User: The target is the DNA topology modulation protein FlaR from Jeotgalibacillus.

Target sequence: MKIRIVGSVGSGKTTLARWLSEQSGTPFVELDQVVWERNKEGLEDRRRTEEERELVLSEILDRSSWIVEGVHSEEWTHSTFEKADAIVFLDPPRNVRKWRITKRFIKQRLKLEAVHYDPTWTIYKKMFKWDRYFEENGKPNVIRICGDLQCRLITIKNQGDQKRLAKELL

Starting minibinder: MSDDERLRAALERLADYLESGGRGSPEDAARAFAELMRLTYGDDDDEEEPARLLLELFRSGRAEDFRIFPDRD

A model of the two together, with the target as the first chain:
Amino acid sequence: MKIRIVGSVGSGKTTLARWLSEQSGTPFVELDQVVWERNKEGLEDRRRTEEERELVLSEILDRSSWIVEGVHSEEWTHSTFEKADAIVFLDPPRNVRKWRITKRFIKQRLKLEAVHYDPTWTIYKKMFKWDRYFEENGKPNVIRICGDLQCRLITIKNQGDQKRLAKELL
Amino acid sequence: MSDDERLRAALERLADYLESGGRGSPEDAARAFAELMRLTYGDDDDEEEPARLLLELFRSGRAEDFRIFPDRD
């Protein structure tokens, strides 16, 4: 089973990827972890070069099964669409995505000092700009890529679609 | 009241709503969320419509029920 999950910030991609991984026994990978190498000390992530990320991604996609999730649909990720058995597009309503971003922000940051408060507001505002950018650019791009490849595209807009997803993939 | 004070007040109302498990006033939660959006975005065109849709989301009790995976309970 080879699944590419794509969606905007606040769409629930990581939650779905974890759930599918638990149901299928297939490990999942976040594309951000292909872009960024975790520092073992936990102090600072390192951004991989383009050559390094292509090697890492190629290694993942050569496995017999995989789940890859991320917002990215740039050219370097096209193999995640091309080699997948299905593309799962998480497209819940914009107000649901905005509420999820806000819930996470509240849970993480309400008790912070004023210094942390200012950087937190900047990140919060950026998440909404990224969501708008995805809606206007990323979403049309995913649809175009999947049309060009004639891939199996499964769009999830609500809980009913999610329940049907389990029947189709598992 | 300053924008920073309004932001903090909106966050506190939403935090209270979350801590109550959604048993608080959906109207108050929707109003706080709409204010938070306005203060973060300003007058972006996409944000004027969401107030009605947000109220419908909170009134439905489905703000916590839109899940990616099936309920376990």

Reply: All structures and binding effects discussed here are computed predictions, not experimental measurements.

User: The first candidate makes Ser25Asp, Phe33Tyr and Asp46Ala in the binder. Loop residue Ser25 has no stable partner, Phe33 in helix 2 rests on target Lys98, Trp99 and Thr102, and loop residue Asp46 pairs with target Arg132. What happens?

Reply: Computed binding is about level, so the starting design remains the incumbent. The binder shifts, Tyr33 hydrogen-bonds to the backbone of target Trp99, and the Arg132 salt bridge disappears. Gains and losses may cancel.

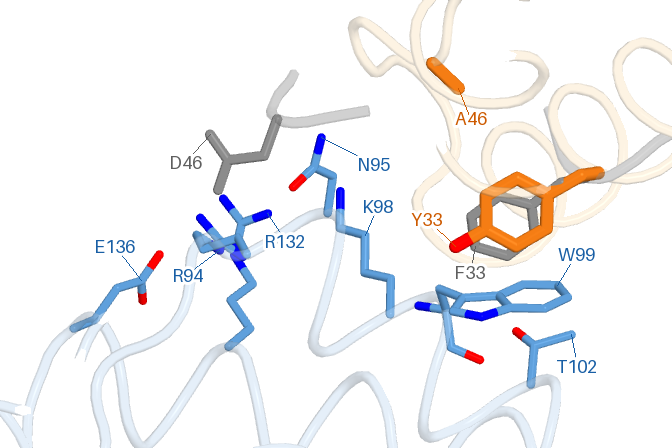
Phe33Tyr and Asp46Ala near target Trp99, Thr102 and Arg132, with old side chains gray, new ones orange and target residues blue. In every panel, a dashed line is a polar contact in that particular model; the text goes by what most predictions agree on, which may be fewer bonds.

User: What about Arg8Gln, Leu14Lys and Phe69Tyr? In helix 1, Arg8 grazes target Tyr117 and Leu14 meets target Trp99 and Ile106. In the tail, Phe69 contacts target Thr15, Trp19 and Gln162.

Reply: This scores below the incumbent, with no reliable placement. A charge at hydrophobic position 14 is a plausible cause, though it is not isolated.

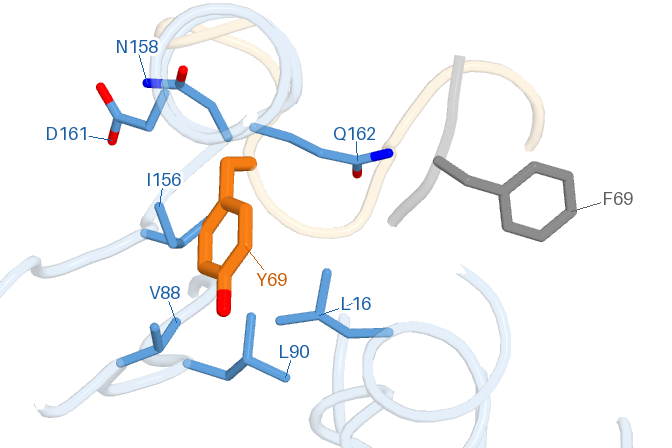
Phe69Tyr overlaid on the earlier pose, near target Leu16, Asn158 and Gln162.

User: And Leu7Ala with Arg8Asp? In helix 1, Leu7 leans on target Trp121, while Arg8 brushes target Tyr117.

Reply: Predicted affinity rises, making this the incumbent. Ala7 still meets Trp121, and Asp8 lightly touches target Arg109 and Trp121. A negative charge probably suits the neighborhood of Arg109, although either change could contribute.

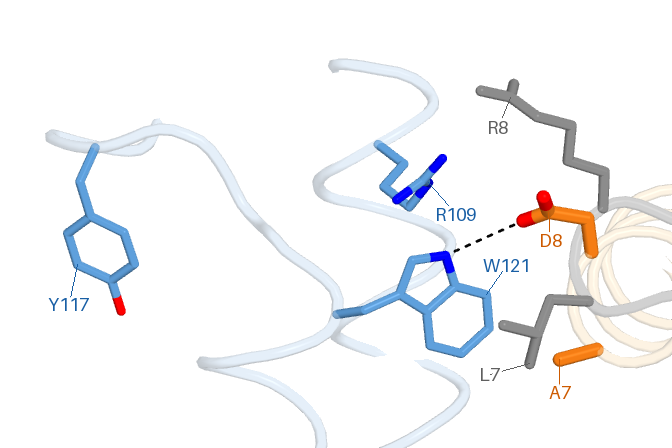
Arg8Asp and Leu7Ala with target Arg109, Tyr117 and Trp121.

User: How does Leu11Phe fare alone? Leu11, in helix 1, sits against target Phe105, Ile106, Arg109 and Trp121.

Reply: Computed binding goes down, so leucine stays. The ring reaches the same residues, leaving the drop unexplained by contacts.

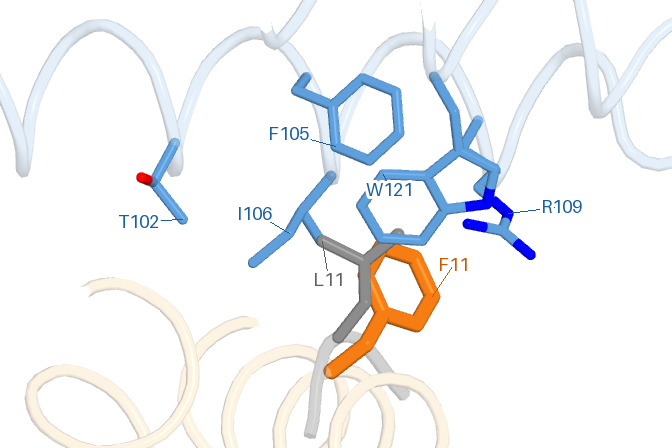
Leu11Phe with target Phe105, Ile106, Arg109 and Trp121.

User: Consider Ala7Leu, Thr40Ser and Leu53Tyr, one in each helix. The old residues touch target Trp121, Lys125 and Asn95, respectively.

Reply: The candidate scores above the incumbent and replaces it. In a shifted pose, Leu7 meets target Trp121, Ser40 meets target Tyr124 and Phe128, and Tyr53 spans target Asn95, Val96 and Trp99. Binder Leu54 also reaches Trp99. Broader packing may explain the gain, but no single change can claim it.

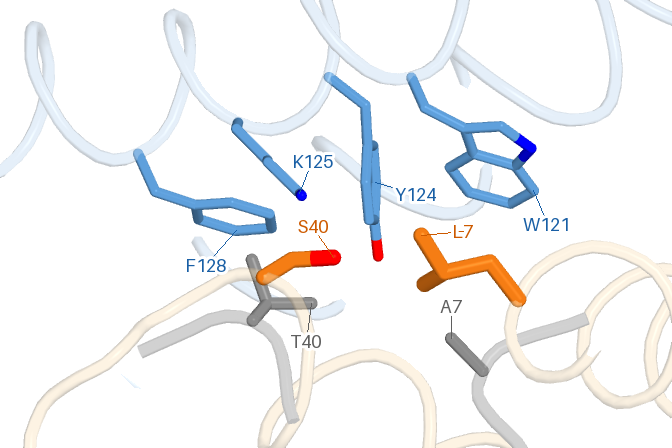
Thr40Ser and Ala7Leu with target Trp121, Tyr124, Lys125 and Phe128.

User: What does Phe33Tyr do by itself? Phe33 still lies against target Lys98, Trp99 and Thr102.

Reply: Predicted affinity is higher, and the change is kept. Tyr33 retains the Trp99 and Thr102 packing and hydrogen-bonds to the Trp99 backbone, likely anchoring the ring. In the first candidate, the accompanying changes or the different pose may have masked this benefit.

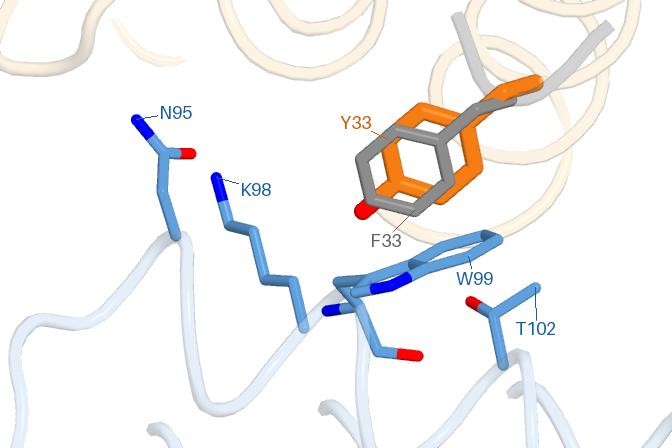
Phe33Tyr with target Lys98, Trp99 and Thr102.

User: What of Leu11Phe, Phe58Ala and Phe66Leu? Leu11 has the same partners as before, Phe58 in helix 3 touches target Trp99, and Phe66 in the tail has no lasting contact.

Reply: Computed binding goes up, and all three carry forward. Phe11 trades target Phe105 for Leu110, Ala58 loses contact, and Leu66 skims target Trp99 and Lys103. Binder Glu49 gains a salt bridge to target Lys98. Since Leu11Phe alone is unfavorable in the earlier design, its value seems to depend on its surroundings, or its companions outweigh it.

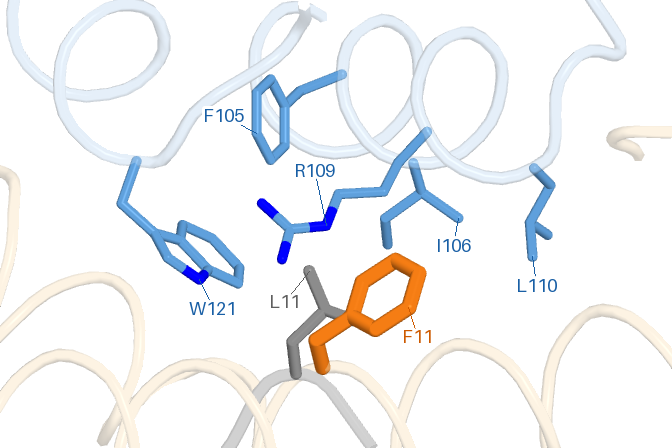
Leu11Phe with target Ile106, Arg109, Leu110 and Trp121.

User: And Asp8Asn, Leu36Gln and Asp44Glu? Asp8 now forms a salt bridge with target Arg109 and a hydrogen bond with target Trp121. Leu36 in helix 2 also touches Trp121, and loop residue Asp44 pairs with target Lys98.

Reply: Predicted affinity falls sharply, and the incumbent stands. No dependable pose emerges. Neutralizing Asp8 and making position 36 polar could both undermine the patch around Trp121.

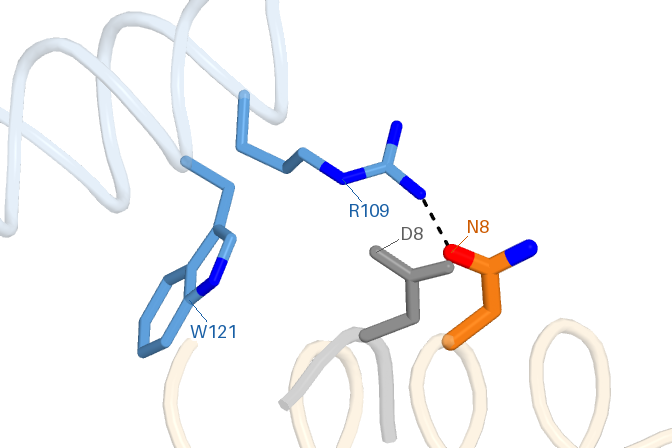
Asp8Asn with target Arg109 and Trp121.

User: How about Tyr33Thr, Ser40Arg and Asp65Lys? Tyr33 engages target Trp99 and Thr102, Ser40 touches target Tyr124, and the backbone of tail residue Asp65 bonds to Trp99.

Reply: This is far inferior by the score and is dropped. Its placement is uncertain, but losing the tyrosine ring and bringing positive charges toward a surface rich in lysine and arginine are both likely costs.

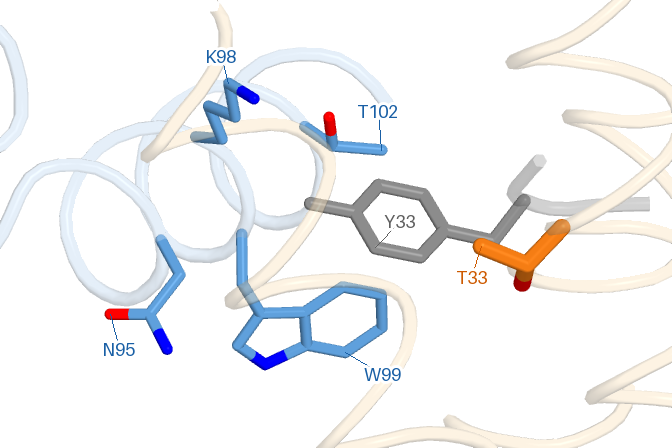
Tyr33Thr overlaid on the earlier pose, with target Lys98, Trp99 and Thr102.

User: What follows from Leu36Gly and Asp65Asn? Leu36 rests on target Trp121, and Asp65 has that backbone bond to target Trp99.

Reply: Computed binding goes down steeply, with no convincing pose, so neither is kept. Glycine removes a hydrophobic side chain and tends to loosen helices, making it the likelier cause.

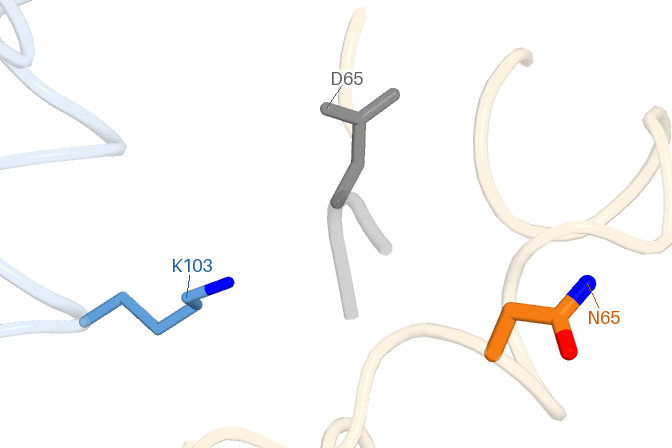
Asp65Asn overlaid on the earlier pose, with target Lys103.

User: And Phe69Tyr alone? In the incumbent, Phe69 lies against target Leu112.

Reply: Predicted affinity is essentially unchanged, and Phe69 stays. Tyrosine meets the same leucine, so its hydroxyl apparently adds little.

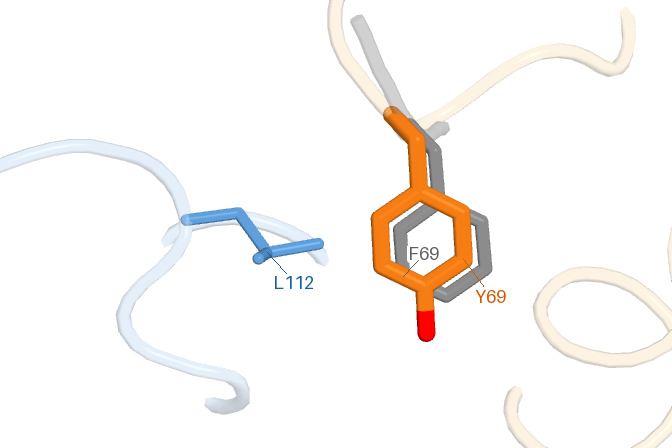
Phe69Tyr with target Leu112.

User: Take Asp8Glu, Leu39Tyr and Ile68His. Asp8 bonds to target Arg109 and Trp121, Leu39 in helix 2 grazes target Lys125, and tail residue Ile68 nestles against target Lys103, Lys107 and Leu112.

Reply: Predicted affinity is lower, and the incumbent holds. Glu8 and Tyr39 keep their predecessors' contacts, while His68 exchanges its packing for a backbone hydrogen bond to Lys103. That lost nonpolar contact may be the cost, though it is not isolated.

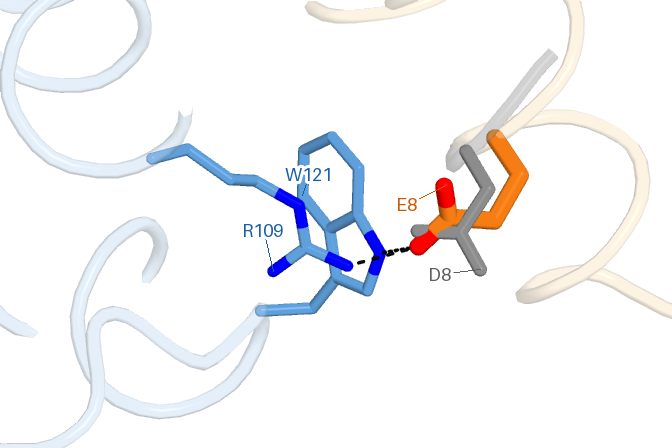
Asp8Glu with target Arg109 and Trp121.

User: What about Ser40Ala, where the serine touches target Tyr124?

Reply: It scores level with the incumbent, which stays. Alanine touches Tyr124 too, suggesting that the hydroxyl is dispensable.

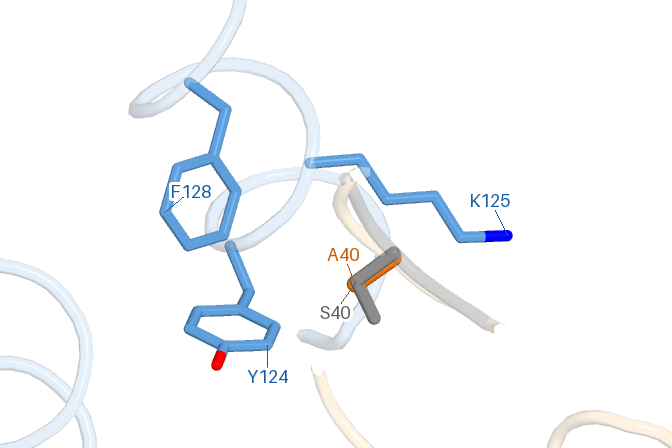
Ser40Ala with target Tyr124, Lys125 and Phe128.

User: How do Leu18Tyr, Ser40Asp and Ile68Lys fare? Leu18 in helix 1 meets target Trp99 and Ile106, Ser40 meets target Tyr124, and Ile68 meets target Lys103, Lys107 and Leu112.

Reply: They score far below the incumbent and are discarded. The binder repositions, with Tyr18 adding target Lys103 and Asp40 forming salt bridges to target Arg94, Lys98 and Arg132. However, Lys68 disengages, binder Tyr41 loses its packing on target Lys98 and Phe128, and binder Glu49 loses its salt bridge. The new charge pairs apparently cannot repay those losses.

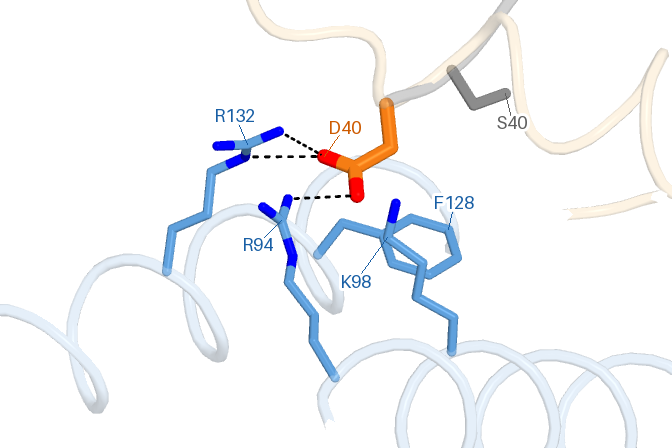
Ser40Asp with target Arg94, Lys98, Phe128 and Arg132, the old binder overlaid on the new pose.

User: And Leu14Glu, Tyr53Met and Leu57Met? All three old residues touch target Trp99, with Leu14 also on target Ile106 and Tyr53 on target Asn95 and Val96.

Reply: Predicted affinity falls a long way, so the incumbent remains. There is no trustworthy pose, but a charge at position 14 and more flexible side chains in helix 3 could disrupt the hydrophobic cluster around Trp99.

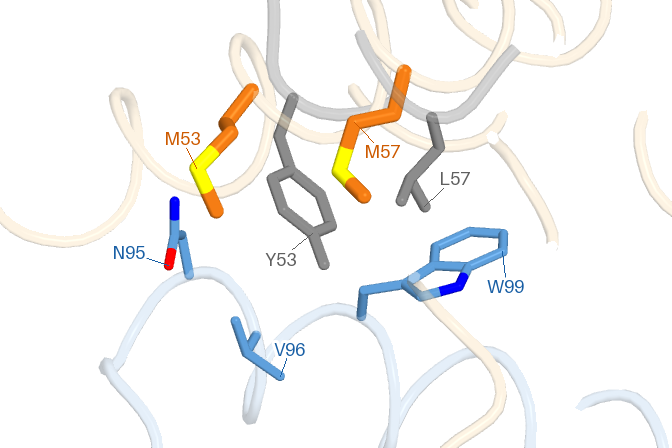
Tyr53Met and Leu57Met overlaid on the earlier pose, with target Asn95, Val96 and Trp99.

User: Consider Phe11Leu, Leu36Phe and Leu54Ser. Phe11 contacts target Ile106, Arg109, Leu110 and Trp121, Leu36 shares Trp121, and Leu54 in helix 3 touches target Trp99.

Reply: This candidate is much inferior by the score and is set aside. Its pose is unresolved. Crowding at position 36 and lost packing at 11 and 54 are all possible reasons.

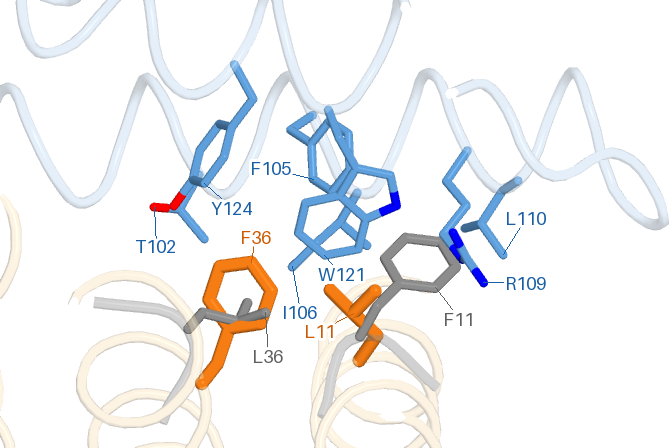
Phe11Leu and Leu36Phe with target Ile106, Leu110, Trp121 and Tyr124.

User: What about Leu14Arg, Ser40Gly and Phe69Ile? Leu14 sits on target Trp99 and Ile106, Ser40 on target Tyr124, and Phe69 on target Leu112.

Reply: Predicted affinity is far lower, no clear pose appears, and nothing is kept. Every candidate with a charge at position 14 loses ground, suggesting a need for a nonpolar residue, although each carries other changes too.

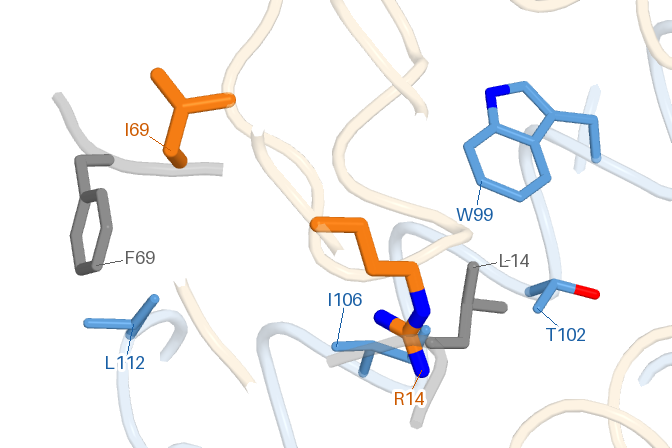
Phe69Ile and Leu14Arg overlaid on the earlier pose, with target Trp99, Ile106 and Leu112.

User: And Asp65Leu? Asp65 bonds through its backbone to target Trp99.

Reply: Computed binding holds about steady, so the incumbent stays. Leu65 keeps that bond and adds another from its backbone to target Lys103. Contacts made by the main chain probably depend little on the side chain.

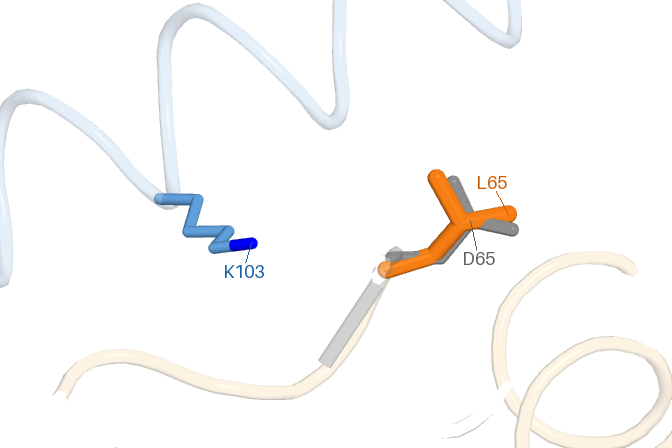
Asp65Leu with target Lys103.

User: Which design is best overall?

Reply: It is the incumbent carrying Arg8Asp, Leu11Phe, Phe33Tyr, Thr40Ser, Leu53Tyr, Phe58Ala and Phe66Leu. Its predicted affinity is far higher than the starting design's, and its interface is modelled with confidence.

Final sequence: MSDDERLDAAFERLADYLESGGRGSPEDAARAYAELMRLSYGDDDDEEEPARYLLELARSGRAEDLRIFPDRD

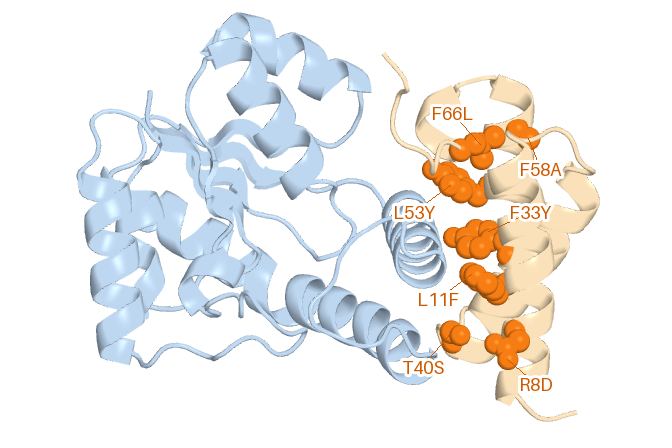
The final complex, with the target pale blue, the binder pale orange and side chains that differ from the start as orange spheres.

User: What does this target want from a binder?

Reply: The predictions favor hydrophobic cover for two target tryptophans. Binder Leu14, Leu18, Tyr33, Tyr53, Leu54 and Leu57 surround Trp99, while binder Leu7, Phe11 and Leu36 meet Trp121. Tyrosine at 33, combining a ring with a hydrogen bond, is the only gain shown by a lone change.

They also favor acidic binder residues facing the target's positive charges, with Asp8 at Arg109 and both Asp44 and Glu49 at Lys98. Binder position 40 suits a small serine or alanine and 68 appears to prefer a nonpolar side chain, while 65 tolerates leucine and 69 tyrosine.

What to avoid is less certain because it rests on combined changes, but the predictions disfavor charge at binder positions 14 or 40, replacing Leu36, removing the ring at 33, and adding positive charge toward this already basic surface.